Mutating a nanobody against a Bacillus DUF1433 protein

The target is a DUF1433 domain-containing protein from the Bacillus cereus group: MTIIIIFFIGWCKNENNKEEEIINKAKEETIQYFKKTEGIDVTITDHEFGPKDFQTISISGYVTNDKTKEFTASVQYANNYHIGSISTTKNLELKN

The starting binder is a nanobody, numbered sequentially along its chain: QVQLQESGGGLVQAGGSLRLSCAASGRLSSNPEMAWFRQTPGKEREFVAAINWKSGNALYADSVKGRLTISRGNAKNTVSLQMNVLKPDDTAVYYCAALDLEVGKPSYYWGQGTQVTVSS

Backbone model:
């Protein structure tokens, strides 16, 4: 009985953790993109899943140590977490 | 505020080609992502291809690589989908989609769809 209950709780936790895994990977991919492509360290502030059929999550944040330089990136989590596009405030100019 | 209009659908024999177009009316941001999805009755919409308008970088579903090509169209805020070597399994309603990404405010848009029918 107890072993079965613990296993069932583990299954429920694993199901709820799938969204958390997507969020964490999307955040990490966004941080790595800015570091590798732009040479910028960023701090993540928010995420938002798009409609189910888009299979996209938006990741928002700012340049570390300059909260006036903000961005939002789209991450295609069903397509290897590719960054689809990035929008920024006017005071944040990206090379790419 | 943004409206998407597809065109170019129709009936074609297997092995044939079609070119779909999608034009956006209204104002998109400077860096939208535009995409094609398709849907058969009773199924959820399936991602086909996407292109970042500013960079021109494209992504494809594995099932369509090598046969379908997404590109920026000749007119501003227009994308196209070149469809080659069409198969009956490609029969679907094809939807244009756009993600207009502003800082902190993503917006998602769907077109009305255009029917593609591939006969054997």
């Amino acid at each position: 009985m107890t072993i079965i209950i613990i296993f069932f709780i583990g299954w429920c936790k694993n199901e709820n953790n799938k969204e958390e895994e997507i969020i964490n990977k999307a955040k990490e991919e966004t941080i790595q993109y800015f570091k590798k492509t732009e040479g910028i360290d960023v701090t993540i502030t928010d995420h938002e899943f798009g409609p189910k059929d888009f299979q996209t999550i938006s990741i928002s944040g700012y340049v570390t140590n300059d909260k006036t330089k903000e961005f939002t990136a789209s991450v295609q989590y069903a397509n290897n977490y590719h960054i689809g596009s990035i929008s920024t405030t006017k005071n944040l100019e990206l090379k790419n | 505020q943004v409206q998407l209009q597809e065109s170019g659908g129709g009936l074609v024999q297997a092995g044939g080609s079609l070119r779909l177009s999608c034009a956006a009316s209204g104002r998109l941001s400077s860096n939208p992502e535009m995409a094609w999805f398709r849907q058969t009755p009773g199924k959820e919409r399936e991602f086909v291809a996407a292109i970042n308008w500013k960079s021109g970088n494209a992504l494809y579903a594995d099932s369509v690589k090598g046969r379908l090509t997404i590109s920026r169209g000749n007119a501003k805020n227009t994308v196209s989908l070149q469809m080659n070597v069409l198969k009956p399994d490609d029969t679907a309603v094809y939807y244009c989609a756009a993600l207009d990404l502003e800082v902190g405010k993503p917006s998602y848009y769907w077109g009305q769809g255009t029917q593609v029918t591939v006969s054997s």

The site consists largely of the target's strands, including the stretches E70 to Q76 and G84 to T88, which are rich in small and polar side chains. It also takes in a loop at G50 and P51 and a helical turn bearing D53 and F54. The nanobody meets it with all three CDR loops and several framework residues. All structures and effects on binding here are computed, and none has been tested experimentally.

Each mutant adds one replacement to the running best, which at first is the starting design.

The effect of L101W on binding is predicted to be negative. The binder's L101, in CDR3, lies against target T72, A73 and S85 to S87, with a backbone hydrogen bond to S87. Tryptophan reaches S74 and bonds to S85, but gives up A73, I86 and the backbone bond, while nearby binder V103 loses most of its partners. The large ring probably displaces the loop. Leucine stays.

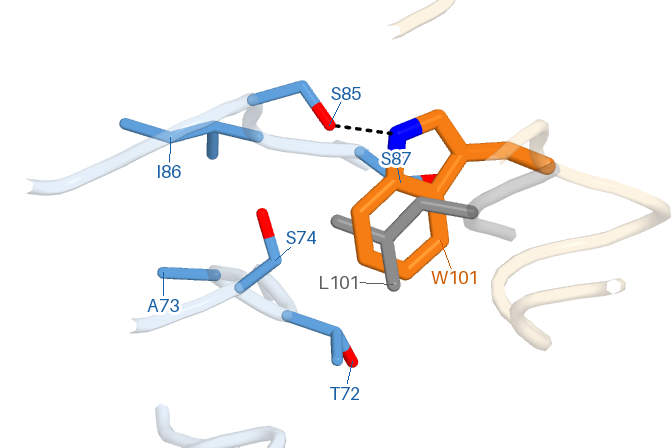
L101W beside target T72 to S74 and S85 to S87, with the old side chain gray, the new one orange and target residues blue. Dashes in these pictures mark polar contacts in a single prediction; the text counts only contacts that most of the models share.

The binder bearing E33W is predicted to outperform the running best. In CDR1, the glutamate hydrogen-bonds to target Q76 and rests against G84. Tryptophan keeps contact with both and extends to target F54. Glycine has no side chain, so it leaves room for a flat ring, and the added aromatic contact may account for the gain. E33W is carried forward.

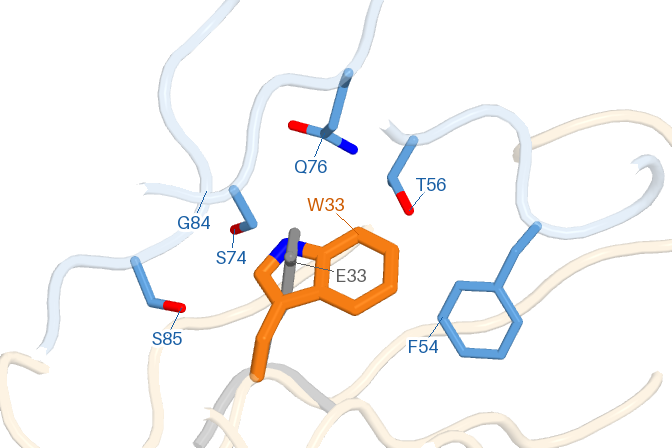
E33W with target F54, Q76, G84 and their neighbors.

Against the running best, the Y109H variant loses on predicted affinity. Tyrosine and histidine alike only graze target F54 from this CDR3 position. Binder V103 even gains a backbone hydrogen bond to target S87, so the contacts do not explain the loss. Tyrosine is retained.

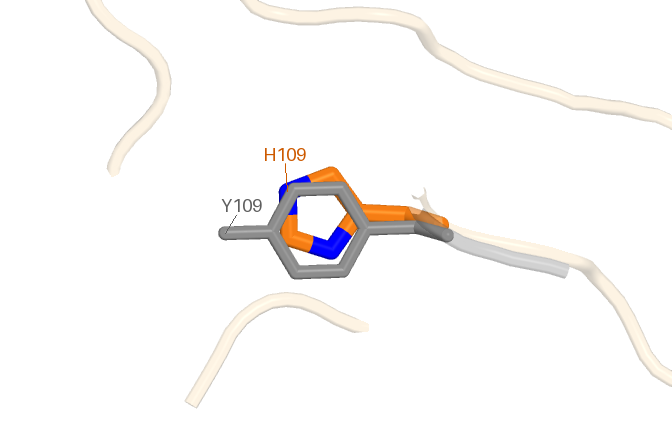
Y109H, with no target residue near enough to draw.

The modeled effect of A58T on binding is neutral. Neither side chain at this CDR2 position makes lasting contact with the target. A hydrogen bond appears between binder W33 and target Q76 without evident benefit, and the replacement is not kept.

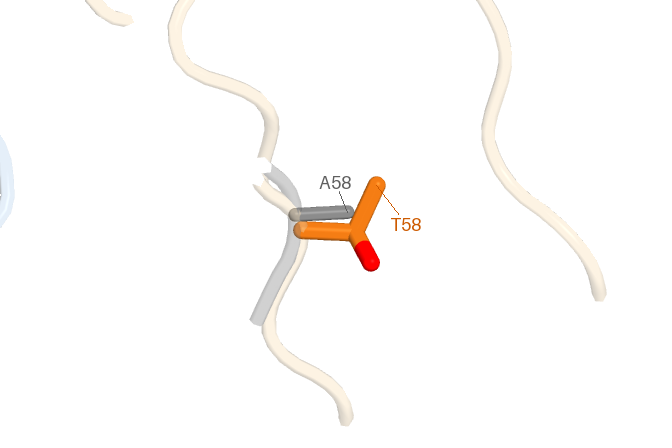
A58T, with no target residue close enough to show.

The binder bearing L101S is expected to underperform the running best by a wide margin. Serine preserves the backbone hydrogen bond to target S87 but loses all of leucine's packing across the strands. That bond alone appears insufficient without a side chain covering the surface beside it.

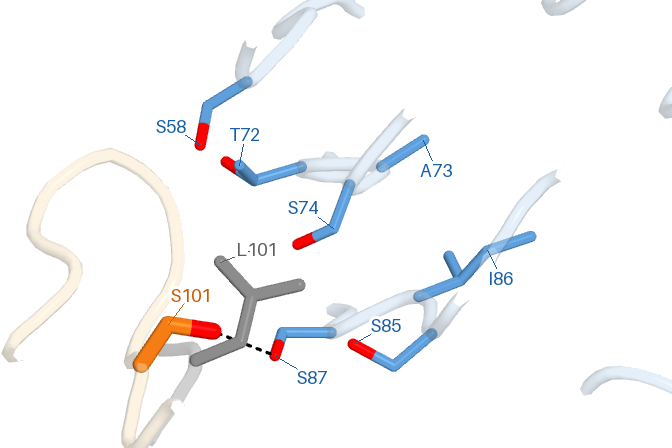
L101S with target T72 to S74 and S85 to S87.

Against the running best, the P106A variant wins on predicted affinity. The CDR3 proline only brushes target E48 and S58, and alanine has no persistent contact. Elsewhere, binder L101 reaches target S74, L59 reaches N79, and W33 bonds to Q76. Proline restricts the backbone, so removing it may let the loop settle more comfortably. P106A joins E33W in the running best.

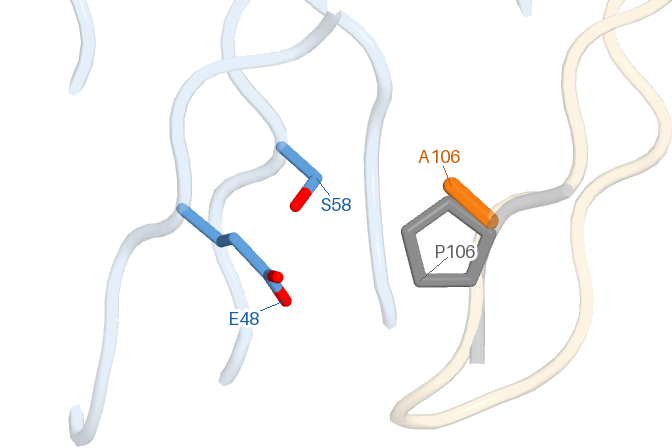
P106A with target E48 and S58.

The effect of A98D on binding is predicted to be strongly negative. The CDR3 alanine sits at the fringe of target F54, and with aspartate there is no reliable model of the complex. A charge may be hard to accommodate near that hydrophobic ring, or it may disturb the loop, but there are no trustworthy new contacts to settle the question.

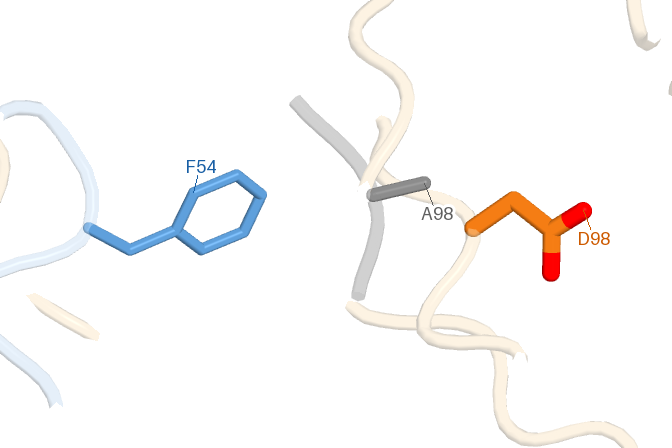
A98D with target F54.

The binder bearing Y109V falls far below the running best in predicted binding. Valine, like tyrosine, only skims target F54, but binder W33 loses its bond to target Q76 and L59 loses N79. Since histidine also fares poorly here, tyrosine may help support the binder's own structure. It remains in place.

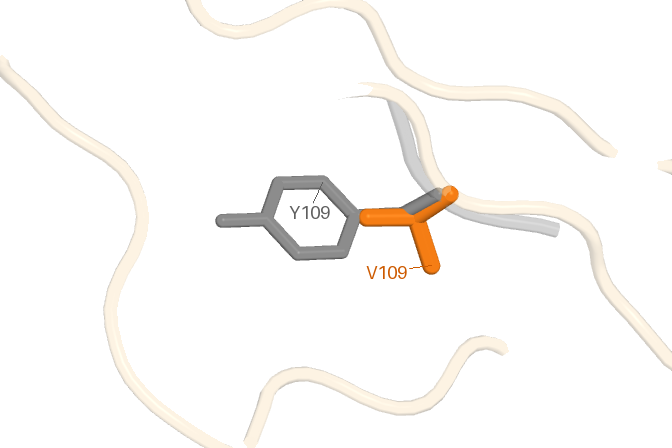
Y109V, with no target residue within drawing range.

Against the running best, the V103F variant loses heavily on computed affinity. This CDR3 valine nestles among target E70, F71, S87 and T88. Phenylalanine gives up that packing for contact with T89 and a backbone hydrogen bond to S87. The niche seems to suit a compact branched side chain, with the larger ring pushed toward its edge.

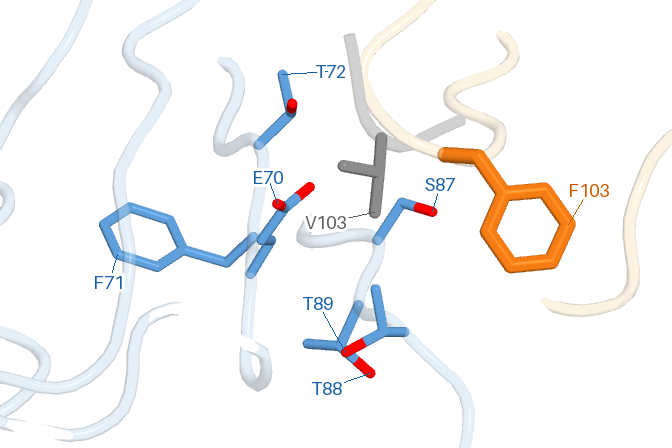
V103F with target E70 to T72 and S87 to T89.

The predicted effect of L101R on binding is strongly negative. Leucine now spans target T72 to S74, S85 and I86, whereas the arginine mutant cannot be placed on the target with confidence. A long, charged side chain is plausibly a poor fit for this closely covered, uncharged patch.

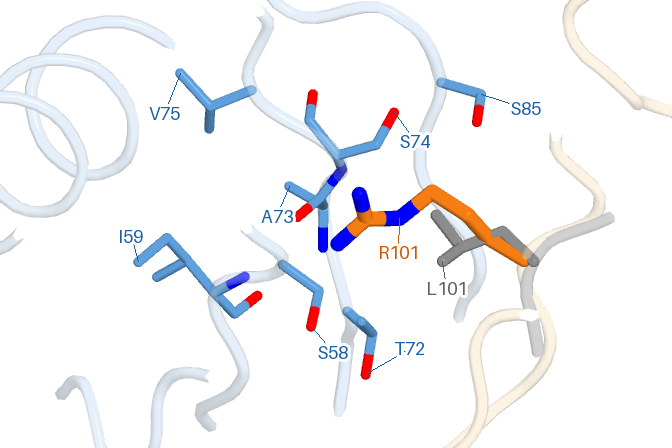
L101R laid onto the earlier design's pose, with target T72 to V75 and S85.

The binder bearing Y108V is predicted to perform much worse than the running best. The CDR3 tyrosine lies against target G50, P51 and F54, and valine leaves the binding arrangement uncertain. Aromatic rings sit well against proline and phenylalanine, and a short side chain probably cannot span this surface.

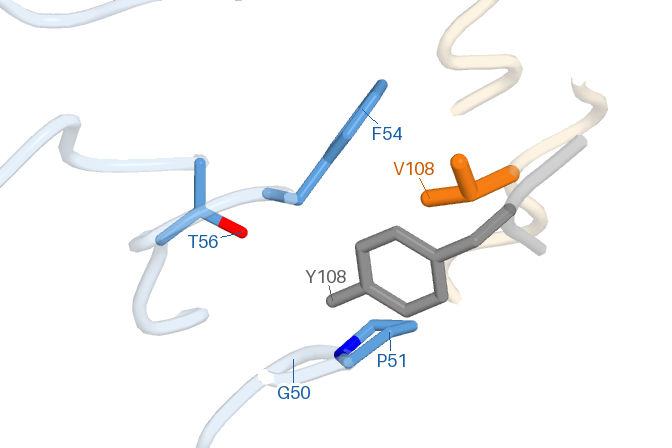
Y108V with target G50, P51, F54 and T56.

Against the running best, the N52R variant ties on predicted affinity. The CDR2 asparagine hydrogen-bonds to the backbone of target G84, and arginine bonds to the backbone of both I83 and G84. Binder R45 gains a bond to target Q55, but binder N31, W33 and L59 lose their links to I86, Q76 and N79, respectively. Gains and losses may cancel, and asparagine stays.

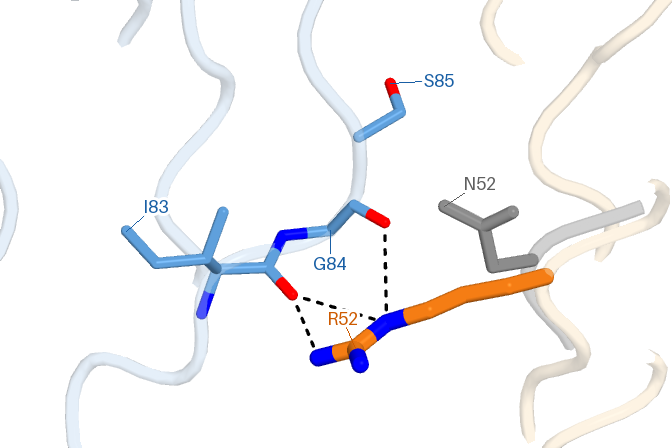
N52R with target I83, G84 and S85.

The effect of Y108F on binding is negative in the models. Phenylalanine touches the same target residues as tyrosine, G50, P51 and F54, so the contacts offer no explanation. The loss is smaller than with valine, suggesting that the ring does part of the job and the hydroxyl also contributes.

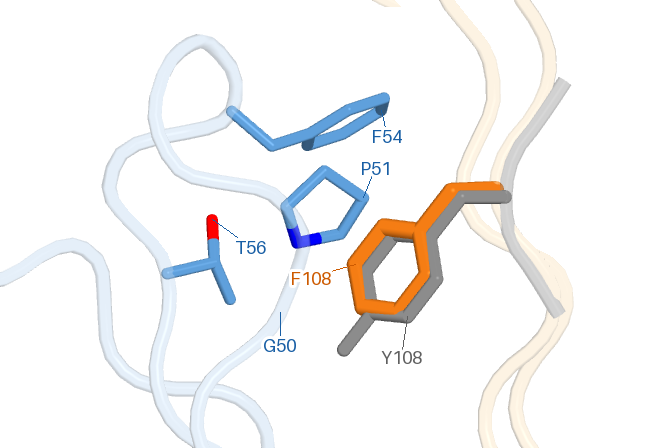
Y108F with target G50, P51, F54 and T56.

The binder bearing W33D is expected to perform like the running best. Tryptophan's contacts with target F54 and Q76 give way to hydrogen bonds with S74 and S85, while contact with G84 persists. Binder R45 gains a salt bridge to target D53, and binder N52 loses its bond to G84. Position 33 therefore seems to allow either a broad ring or a short polar group that fits the serines, and charge alone is unlikely to have been the original glutamate's drawback. Tryptophan is kept.

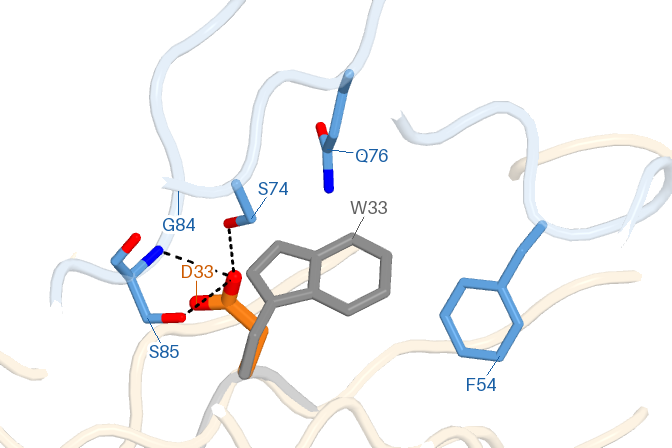
W33D with target F54, S74, Q76, G84 and S85.

Against the running best, the L101T variant loses on modeled affinity. Threonine still touches target T72 and hydrogen-bonds to S74 and S85, but the rest of leucine's packing and the backbone bond to S87 disappear. Binder W33 also loses its bond to target Q76. Here, polar bonds to the serines apparently do not repay the lost coverage.

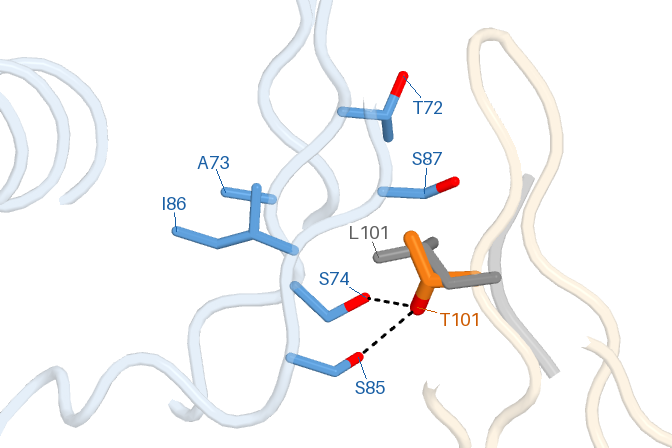
L101T with target T72 to S74 and S85 to S87.

The effect of P32G on binding is predicted to be positive. The CDR1 proline has no regular target partner, whereas glycine makes a backbone hydrogen bond to target S85. Glycine offers flexibility and the amide hydrogen that proline lacks, either of which could help the loop meet the strand. Its neighbors adjust too: binder N31 trades its bond to target I86 for contact with S87, and W33 reaches T56 and switches its hydrogen bond from Q76 to S74. Although binder L101 loses target S74, P32G is carried forward.

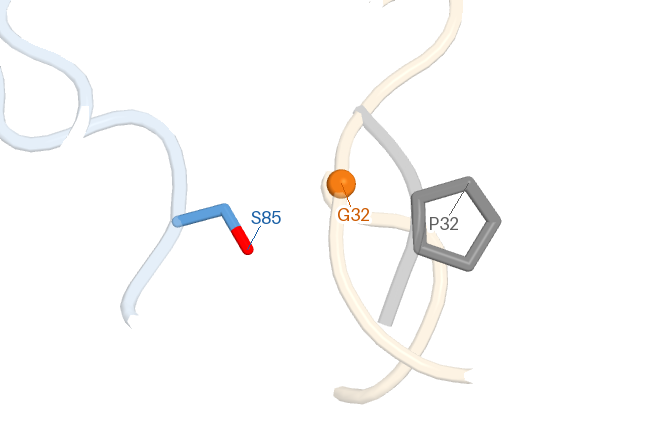
P32G with target S85.

The binder bearing L99F is predicted to underperform the running best. The CDR3 leucine touches target S74, and phenylalanine adds F54. However, binder W33 loses F54, T56 and its bond to S74, bonding instead to G84 and S85. The two rings may be competing for the same space, a cost that a new contact between binder F37 and target D53 does not offset.

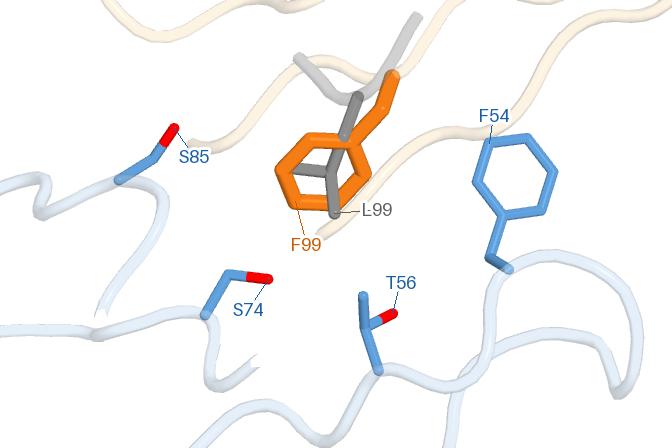
L99F with target F54, T56, S74 and S85.

Against the running best, the L101I variant loses badly on predicted affinity. Isoleucine keeps target T72 and A73 and adds S74, but loses S85 to S87, including the backbone bond. Binder W33 also loses T56, S74 and Q76, though binder R45 gains a salt bridge to target D53. Isoleucine matches leucine in size and hydrophobicity but branches nearer the backbone, so shape seems to be what lets leucine span both strands.

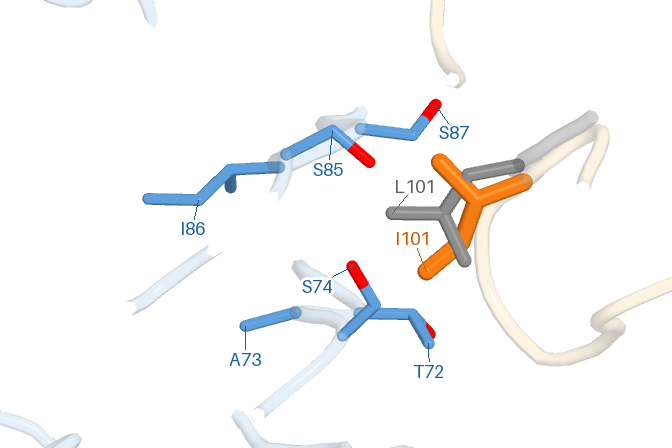
L101I with target T72 to S74 and S85 to S87.

The best design overall carries P32G, E33W and P106A. It is predicted to bind far better than the starting nanobody, and its interface is modeled with confidence.

Its sequence is: QVQLQESGGGLVQAGGSLRLSCAASGRLSSNGWMAWFRQTPGKEREFVAAINWKSGNALYADSVKGRLTISRGNAKNTVSLQMNVLKPDDTAVYYCAALDLEVGKASYYWGQGTQVTVSS

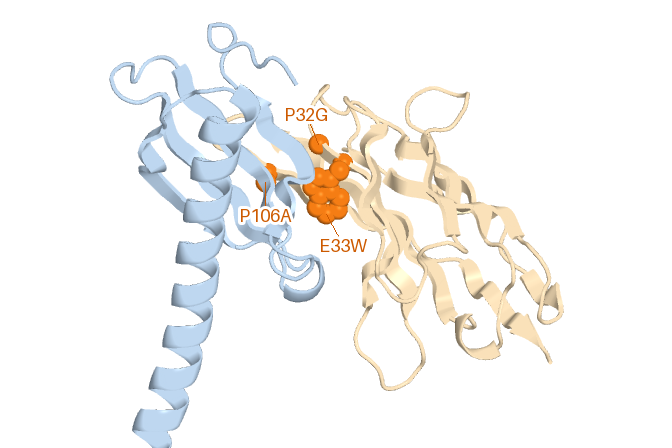
The final complex, with the target pale blue, the binder pale orange and the side chains that differ from the start as orange spheres.

For this target, the predictions favor a CDR3 with closely fitted hydrophobic side chains. Binder position 101 wants leucine, bridging target T72 and A73 to S85 through S87, and every alternative tried fares worse. Position 103 prefers compact valine to phenylalanine, and position 108 wants tyrosine against target G50, P51 and F54. Binder A97, W110 and W33 also gather around F54, while backbone hydrogen bonds from binder G32, L101 and G104 fasten the loops to target S85, S87 and T72.

The models also favor glycine at binder position 32 and alanine at 106 over proline. Position 33 accepts tryptophan or, as tested before P32G, aspartate, and position 52 tolerates asparagine or arginine. The changes to avoid are added charge at 98 or 101, added bulk at 99, 101 or 103, small polar side chains or isoleucine at 101, and loss of either tyrosine at 108 or 109, even though the latter scarcely meets the target.